The target is quinol monooxygenase YgiN from Sphingobium.

Target sequence: MMLTILVTMTVKAEDADEFEAALNALIPLLRKTEPETLRFDCYRVARQDGVYRLLEAYTSREALDFHINNPATEAQRATFKRLLSGPTEVLTLTPLGGK

Starting antibody Fv, with each chain numbered sequentially: VH: QVQLQQSGPGLVKPSQTLSLTCGISGDSISTSGAWWNWLRQSPSRGLEWLGRTYVPLRRINDYAVSMKSRITINPDTSRNQFSLQLNSVTPEDTAVYYCARSVIKYNDFGGPYFDVWGRGTLVTVSS VL: QSVLTQPPSASGTPGQRVTISCSGSSSNIGGFDVNWYQQVPGKPPKLLIYYDDDRPSGVSDRFSGSKSGTSASLAISGLQSEDEADYYCEAWDSSLSGSVFGGGTKLTVL

Predicted complex (target, then binder):
């Protein structure tokens, strides 16, 4: 069953540049090592410095579990751990369609 | 209740291959999010992680840098077990060997932790 | 020797509070959570604390963990004779791409 999630990650404003550099390093690693990760779109939330939303889609729950265990992205996940100012929020979404 | 049952010879001669097997009950080697590890413990070096295998979706084998040239870990999904082969052993490889399951907590970036351990197998490398 | 540094021994009397330290670096404790294992002689290690301060089901709340920077601590309150064991800290290390352990602390209950 395909899985679509919305992730919210929050860092201190002074850490935003380092956090974004880690996200930008992560994305090509996902393309190279995670063909089952169908979407990984990252956004800054307007007027909320240090708040990010990630729209993610996976072919299955197994694909999401692989994503969180992928050795190729370990360094970036370590950076996220260090910079996060609070717990990551995750919402599971049911797609309704799009253009 | 998950249990890990180890088997294999307790005595291996230098230069030979150490071979151990870990059977899994109460869980599947194909459980999503679970890694299957080998570790060892000796008085001189303490606890050492040797490597791990991950089965679902895409098989991954990770080996400790110090062990990469000599180690193989193989899952066997039909028997619900995984093996350790360590080539070219010396007396420095004498230790109690453990298999263990590790997991990462969802939505946490803290790394893996070993939540289930086998009983251990003493392997002595001696002529 | 071991990548993480622990005192080789610790002791206390029943009812006391004992702490066991674990020191690492930015590549391990500084970037990843610390796990603690209890090992009774003749038995395998058993998970005691994971992710710095979480307890698995069945582990007494007398055991608690904490972390500051590249150091971690295990605290045991209300010390009991069955707490006599070896205690190991562990964390992932990004430079070694693997789990690293402390040398262990032998706790004696006097």
């Amino acid at each position: 069953m395909m899985l679509t999630i919305l992730v919210t990650m929050t860092v201190k404003a002074e850490d935003a540049d380092e956090f974004e550099a880690a996200l930008n390093a992560l994305i090509p690693l996902l393309r190279k090592t995670e063909p089952e990760t169908l979407r990984f779109d990252c956004y800054r939330v307007a007027r909320q410095d240090g708040v990010y939303r990630l729209l993610e889609a996976y072919t299955s729950r197994e694909a999401l579990d692989f994503h969180i265990n992928n050795p190729a992205t370990e360094a970036q996940r370590a950076t996220f751990k260090r910079l996060l100012s609070g717990p990551t929020e995750v919402l599971t979404l049911t797609p309704l369609g799009g253009k | 209740q998950v249990q890990l049952q180890q088997s294999g010879p307790g005595l291996v001669k230098p230069s030979q291959t150490l071979s151990l097997t870990c059977g899994i009950s109460g869980d599947s080697i194909s459980t999503s999010g679970a890694w299957w590890n080998w570790l060892r413990q000796s008085p001189s070096r303490g606890l050492e992680w040797l490597g791990r295998t991950y089965v679902p979706l895409r098989r991954i084998n990770d080996y400790a840098v110090s062990m990469k040239s000599r180690i193989t870990i193989n899952p066997d999904t039909s028997r619900n077990q995984f093996s350790l082969q360590l080539n070219s052993v010396t007396p420095e490889d004498t230790a109690v060997y453990y298999c263990a399951r590790s997991v990462i907590k969802y939505n946490d970036f803290g790394g893996p932790y070993f939540d289930v351990w086998g009983r251990g197998t003493l392997v002595t490398v001696s002529s | 020797q071991s990548v993480l540094t622990q005192p080789p021994s610790a002791s206390g009397t029943p009812g006391q509070r004992v702490t066991i330290s674990c020191s690492g670096s930015s590549s391990n404790i500084g970037g990843f959570d610390v796990n603690w294992y209890q090992q009774v002689p003749g038995k395998p290690p058993k998970l005691l604390i994971y992710y710095d301060d979480d307890r698995p089901s069945g582990v007494s709340d007398r055991f608690s963990g904490s972390k500051s920077g590249t150091s971690a601590s295990l605290a045991i309150s209300g010390l009991q004779s069955e707490d006599e064991a070896d205690y190991y800290c562990e964390a992932w290390d990004s430079s070694l791409s693997g789990s690293v352990f402390g040398g262990g602390t032998k706790l004696t209950v006097l």

Every structure and binding effect described here is a computer prediction, not a measurement.

The first variant swaps heavy-chain S32→Y in CDR-H1, and it ranks far worse than the parent sequence. The serine rests against target D65 and hydrogen-bonds to it, while the tyrosine version has no reliable modelled placement. A large ring probably cannot put its hydroxyl where the short serine does. S32 stays.

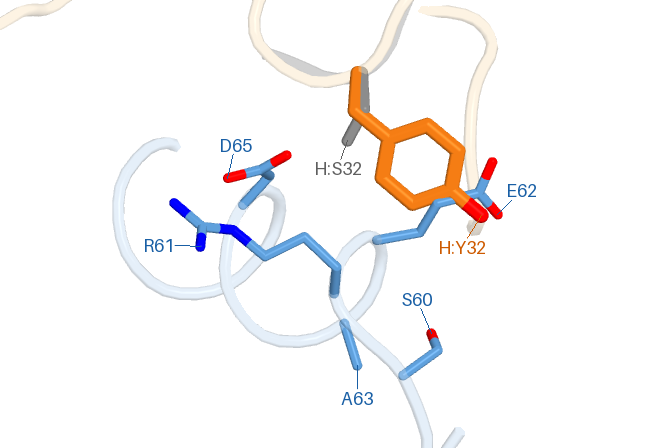
Heavy-chain S32→Y overlaid on the parent pose, with the old side chain gray, the new one orange and target residues, including E62 and D65, blue. Throughout, dashed lines are the polar contacts of just the one model drawn; the discussion ignores those that don't recur across predictions.

Pairing heavy-chain W35→Y in CDR-H1 with P56→N in CDR-H2 gives a large predicted loss. In the parent sequence, W35 lies against target N69 and hydrogen-bonds to it, whereas P56 only grazes target E62. The variant does not dock convincingly. Losing the indole or loosening the proline-stiffened loop could each be responsible, and neither swap is kept.

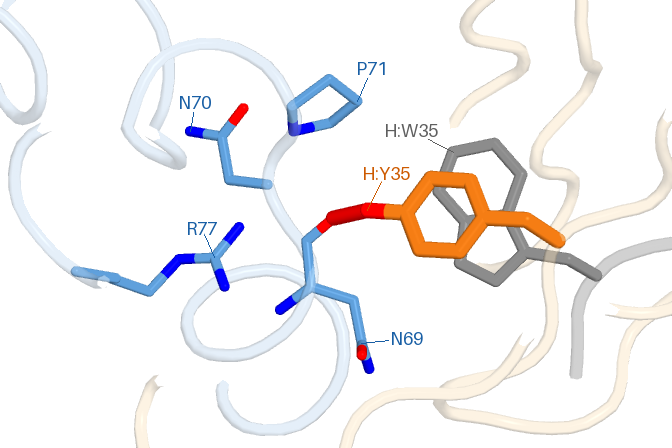
Heavy-chain W35→Y beside target N69, N70, P71 and R77.

Heavy-chain R58→F, in CDR-H2, ranks far worse. The arginine makes a salt bridge with target E36, hydrogen-bonds to the backbone of target T33 and leans on target F66. Phenylalanine could in principle supply the packing, but it has neither the charge nor the hydrogen-bond donors, which may be why no dependable complex emerges.

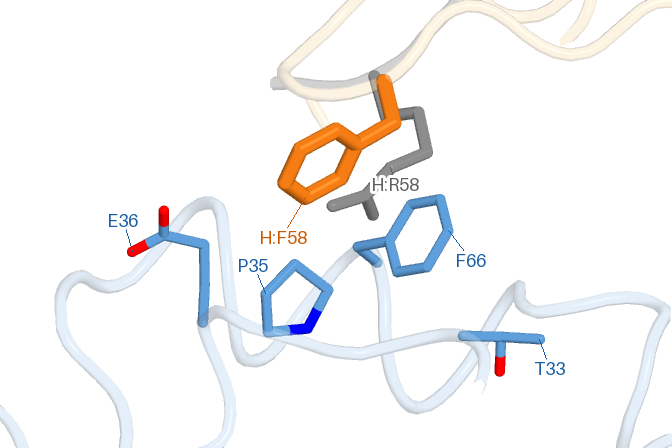
Heavy-chain R58→F with target T33, P35, E36 and F66.

Combining heavy-chain G33→V in CDR-H1 with that same R58→F is also a large predicted loss. G33 only brushes target D65 and N69, and the new side chains cannot be placed with any certainty. Since R58→F does comparable damage alone, this says little about valine except that it offers no rescue.

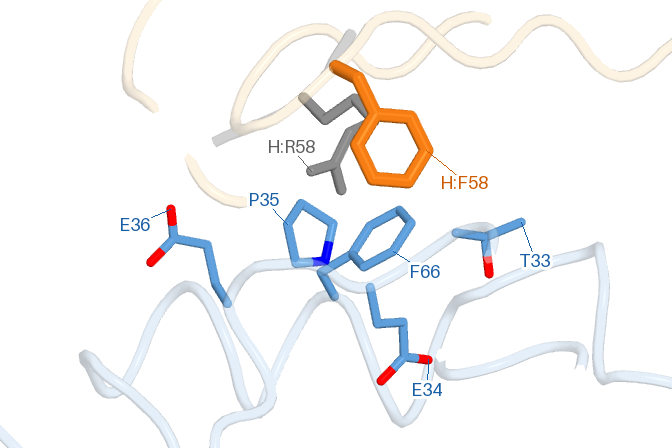
The heavy-chain R58→F swap of this pair, near target T33, E34, E36 and F66.

In CDR-H3, heavy-chain Y106→Q leaves the ranking about level. Glutamine keeps the tyrosine's contact with target I68 and adds a hydrogen bond to target R61, while the backbone of heavy-chain N107 gains one to target T88. New hydrogen bonds need not pay off, since polar groups give up water to form them. The parent sequence keeps Y106.

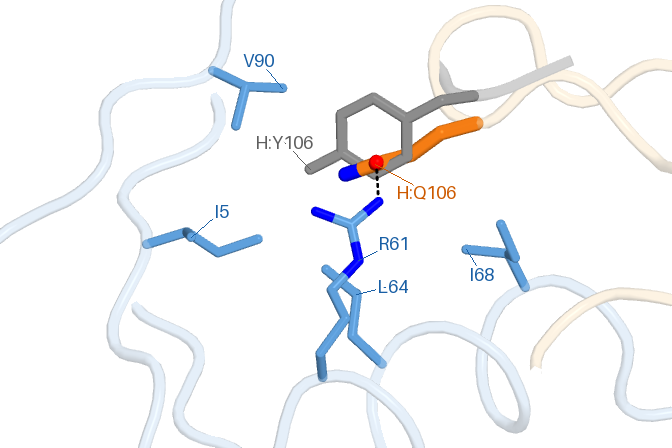
Heavy-chain Y106→Q among target R61, L64, I68 and V90.

Light-chain G31→L, in CDR-L1, makes no appreciable difference to the ranking. Glycine skims target A78 and K81; leucine settles against A78, and heavy-chain W35 picks up target P71. The added hydrophobic contact may be too peripheral to matter, and the swap is not carried forward.

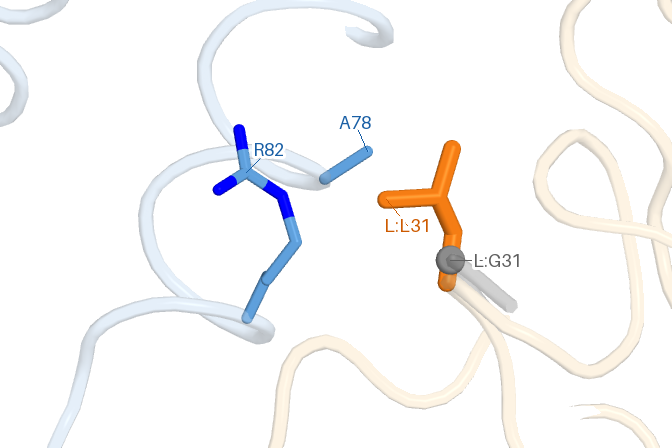
Light-chain G31→L next to target A78 and R82.

With heavy-chain F109→S in CDR-H3, the variant ranks worse. The phenyl ring nestles among target M9, F80, L84, R77 and K81, where even the charged residues offer long hydrocarbon stems. Serine keeps only a faint touch on K81, and heavy-chain R58 loses its hydrogen bond to target T33. The likely cost is leaving a greasy pocket unfilled, so F109 stays.

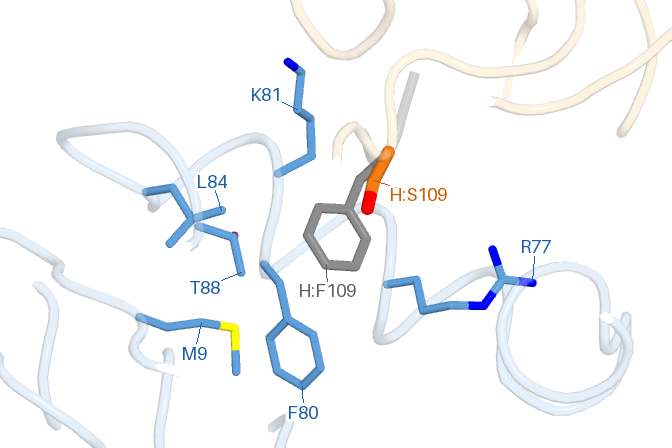
Heavy-chain F109→S with target M9, R77, F80, K81 and L84.

Heavy-chain Y54→I in CDR-H2 plus Y106→V produces a large predicted loss. The tyrosines lie against target F66 and I68 respectively, and without them the binding geometry is uncertain. Shorter, beta-branched side chains may fail to reach that helix despite being hydrophobic, though the two effects cannot be separated here.

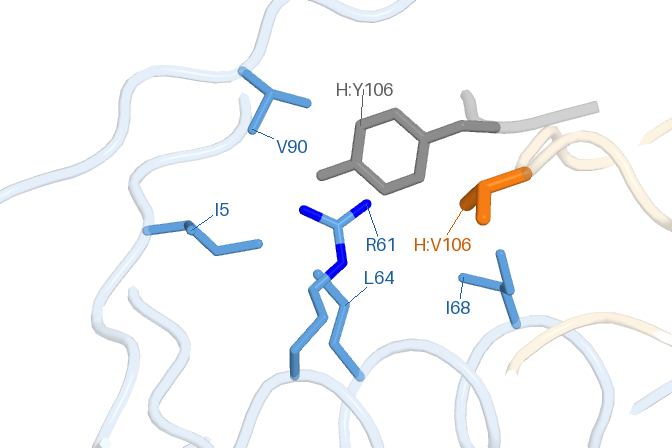
Heavy-chain Y106→V superimposed on the parent pose, near target R61, L64 and I68.

A variant carrying heavy-chain W35→Q and F109→Q ranks far worse. It removes both the indole on target N69 and the ring in the pocket around target F80, and yields no trustworthy pose. Glutamine can hydrogen-bond, but it is presumably a poor substitute for broad aromatic surfaces. Both swaps are dropped.

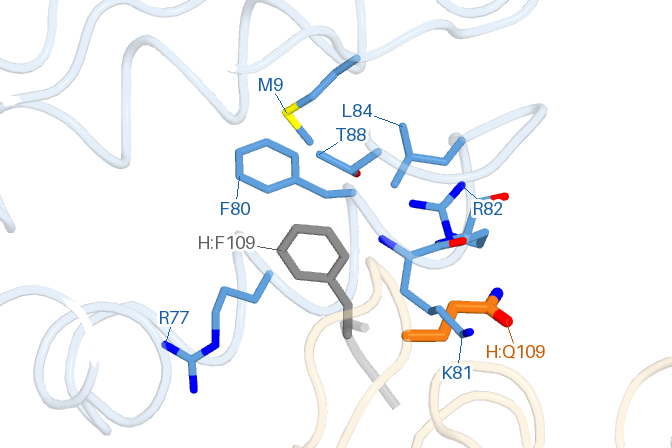
Heavy-chain F109→Q laid onto the parent pose, among target M9, F80, K81 and L84.

On its own, heavy-chain G33→L brings a large predicted loss. Glycine sits at the edge of target D65 and N69, and the leucine variant finds no convincing fit. A branched hydrocarbon may be unwelcome beside those polar groups, although there are no reliable new contacts to confirm that.

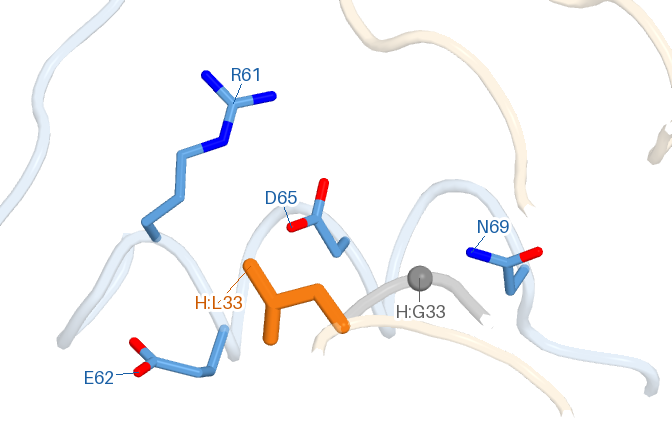
Heavy-chain G33→L facing target R61, E62, D65 and N69.

Swapping heavy-chain S32→R together with L57→I in CDR-H2 ranks far worse. The parent sequence has S32 bonded to target D65 and L57 tucked against target E36, A63 and F66; the variant's placement is unresolved. Arginine near an aspartate looks attractive, but its length might not suit this position, or isoleucine's different branching might spoil the packing. The starting design remains the parent sequence.

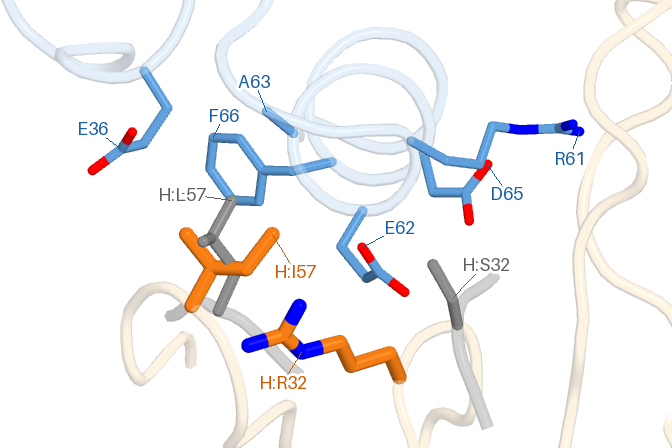
Heavy-chain L57→I and S32→R with target E36, A63, D65 and F66.

Heavy-chain G33→R with light-chain D53→N in CDR-L2 ranks better. Where glycine hardly reached the target, arginine lies along D65 and forms a salt bridge with it. Heavy-chain W35, Y54 and I104 gain packing on target P71, N69 and I68 respectively, while heavy-chain S32 lets go of D65 and R58 loses its bond to target T33.

Light-chain position 53 has no steady contact before or after, so arginine is the likelier contributor, though no variant isolates it. Set beside the leucine result, this suggests that chemistry matters more than bulk at heavy-chain position 33. Both swaps enter the parent sequence.

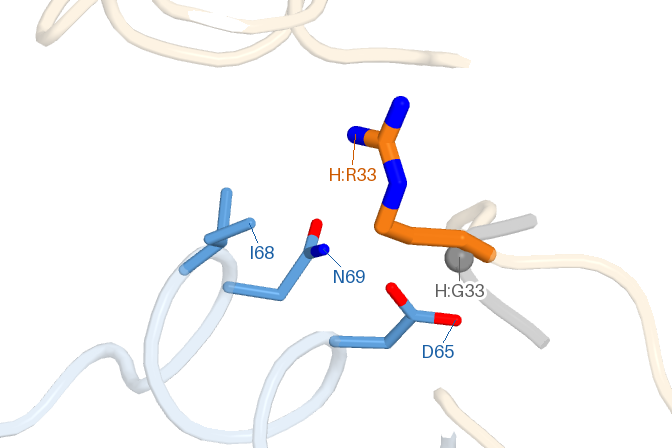
Heavy-chain G33→R alongside target D65, I68 and N69.

Against this updated parent sequence, heavy-chain Y54→N with P56→L is a large predicted loss. Y54 now covers target F66 and N69, with P56 just grazing F66. No credible pose remains after the swaps, perhaps because asparagine covers less surface, perhaps because the loop depends on its proline.

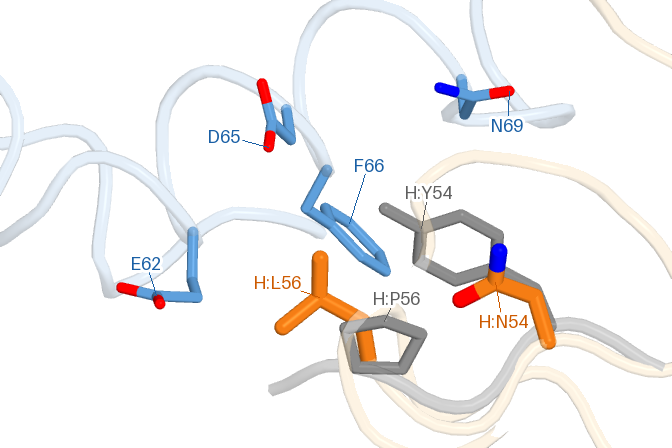
Heavy-chain Y54→N and P56→L overlaid on the parent pose, by target E62, D65, F66 and N69.

The single swap heavy-chain Y54→F ranks far worse. Phenylalanine retains the ring that meets target F66 and N69, yet the complex can no longer be modelled with confidence. That points to a role for the hydroxyl, which the packing contacts do not explain. Y54 stays.

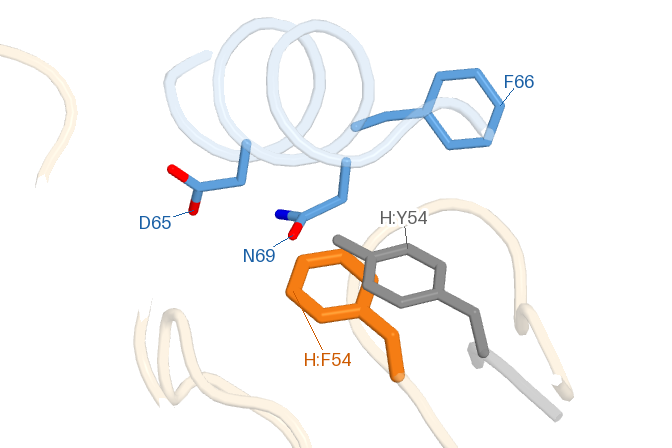
Heavy-chain Y54→F near target D65, F66 and N69.

Heavy-chain R58→S comes out as a large predicted loss. Here the arginine rests on target P35 and F66 and pairs with target E36; with serine, the docking is unreliable. Both a large aromatic and a small polar replacement have now fared badly, suggesting that this site wants reach and positive charge together.

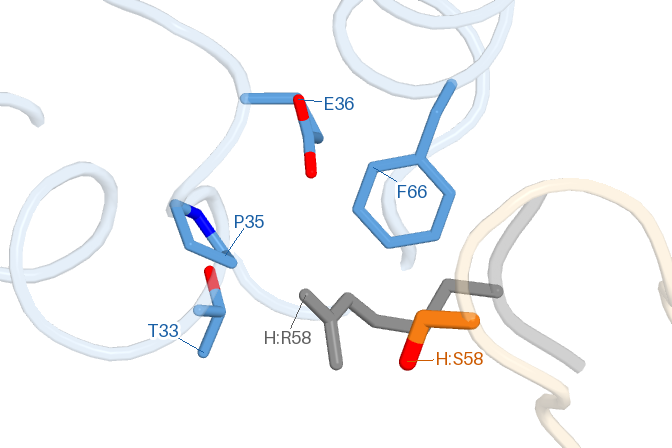
Heavy-chain R58→S beside target T33, P35, E36 and F66.

With heavy-chain F109→L, the ranking is essentially unchanged. Leucine holds on to target R77, F80 and K81 but falls short of M9 and L84. Compared with serine, it apparently supplies enough hydrophobic bulk, so an aromatic ring may not be essential. The parent sequence retains F109.

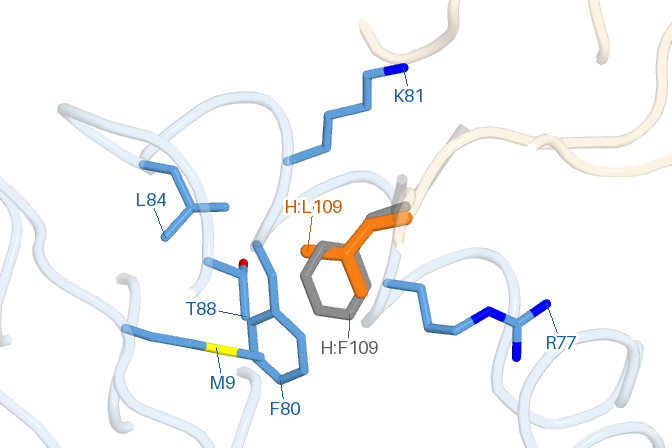
Heavy-chain F109→L among target M9, R77, F80, K81 and L84.

Heavy-chain R33→A together with N107→F in CDR-H3 gives a predicted gain. Alanine gives up the salt bridge but still touches target D65. N107 scarcely reached target T88 and V90, whereas phenylalanine spreads across target I5, V7, I68, T88 and V90, and its backbone hydrogen-bonds to T88. Heavy-chain Y106 gains a hydrogen bond to target D65 and packing against D65 and I68. Meanwhile, heavy-chain I104 comes away from target I68 and N69, and light-chain D33 loses its packing on target K81.

Covering a largely hydrophobic strand surface plausibly outweighs those losses, but the swaps arrive together and neither can take sole credit. Both are carried forward.

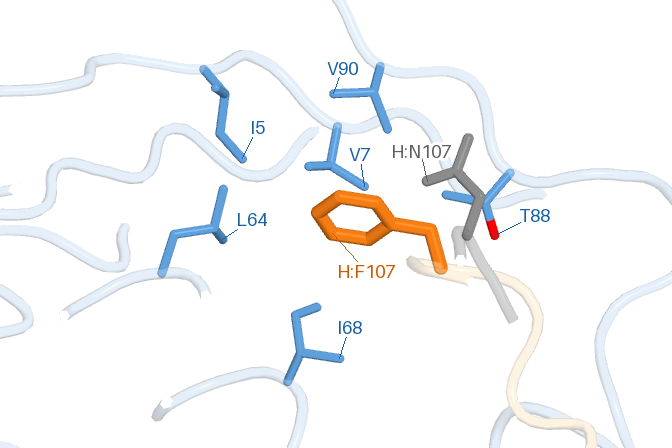
Heavy-chain N107→F with target I5, V7, I68, T88 and V90.

Light-chain W92→L, in CDR-L3, ranks better. Leucine stays against target E74 but cannot make the tryptophan's hydrogen bond to it. Heavy-chain I104 regains target I68 and N69, and heavy-chain F109 adds target T88, although the backbone of heavy-chain D108 loses a hydrogen bond to target K81. The local contact does not account for the gain; possibly the smaller side chain lets CDR-H3 settle more snugly. The swap is kept.

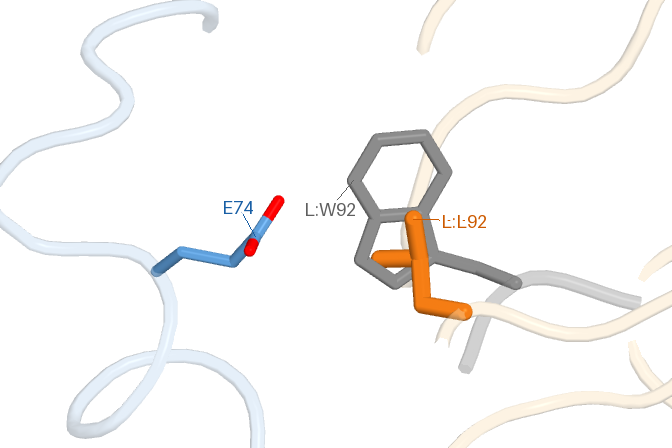
Light-chain W92→L next to target E74.

The best design overall therefore carries heavy-chain G33→A and N107→F with light-chain D53→N and W92→L. It ranks far better than the start, and its interface is predicted with confidence.

Final sequence: VH: QVQLQQSGPGLVKPSQTLSLTCGISGDSISTSAAWWNWLRQSPSRGLEWLGRTYVPLRRINDYAVSMKSRITINPDTSRNQFSLQLNSVTPEDTAVYYCARSVIKYFDFGGPYFDVWGRGTLVTVSS VL: QSVLTQPPSASGTPGQRVTISCSGSSSNIGGFDVNWYQQVPGKPPKLLIYYDNDRPSGVSDRFSGSKSGTSASLAISGLQSEDEADYYCEALDSSLSGSVFGGGTKLTVL

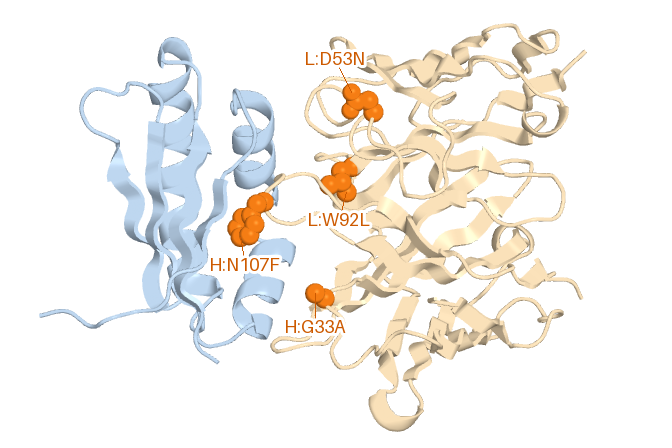
The whole final complex, with the target pale blue, the binder pale orange and side chains that differ from the start as orange spheres.

For this target, the predictions favor a binder that grips the helix around D65 to N69 and covers the neighboring hydrophobic surfaces, mostly through the heavy chain. On the helix, that means heavy-chain W35 on target N69 and a tyrosine at heavy-chain 54 on target F66 and N69, supported by aliphatic heavy-chain L57, I60 and I104. Heavy-chain 58 does best as arginine, paired with target E36. Beside target D65, alanine and arginine both appear in improved variants at heavy-chain 33, and heavy-chain 106 accepts tyrosine or, in the starting design, glutamine.

In CDR-H3, the favored pattern is phenylalanine at 107, over target I5 and V90, and phenylalanine or leucine at 109, by target F80. Acidic heavy-chain D108 and light-chain D33 pair with target K81, and light-chain F32 rests on target A78, though no swap tests those three. At light-chain 92, leucine is preferred to tryptophan.

The predictions argue against replacing heavy-chain R58 or Y54, even conservatively in the tyrosine's case, and against tyrosine at heavy-chain 32, leucine at 33 or a small polar residue at 109. An extra hydrogen bond or contact is not enough by itself to expect tighter binding.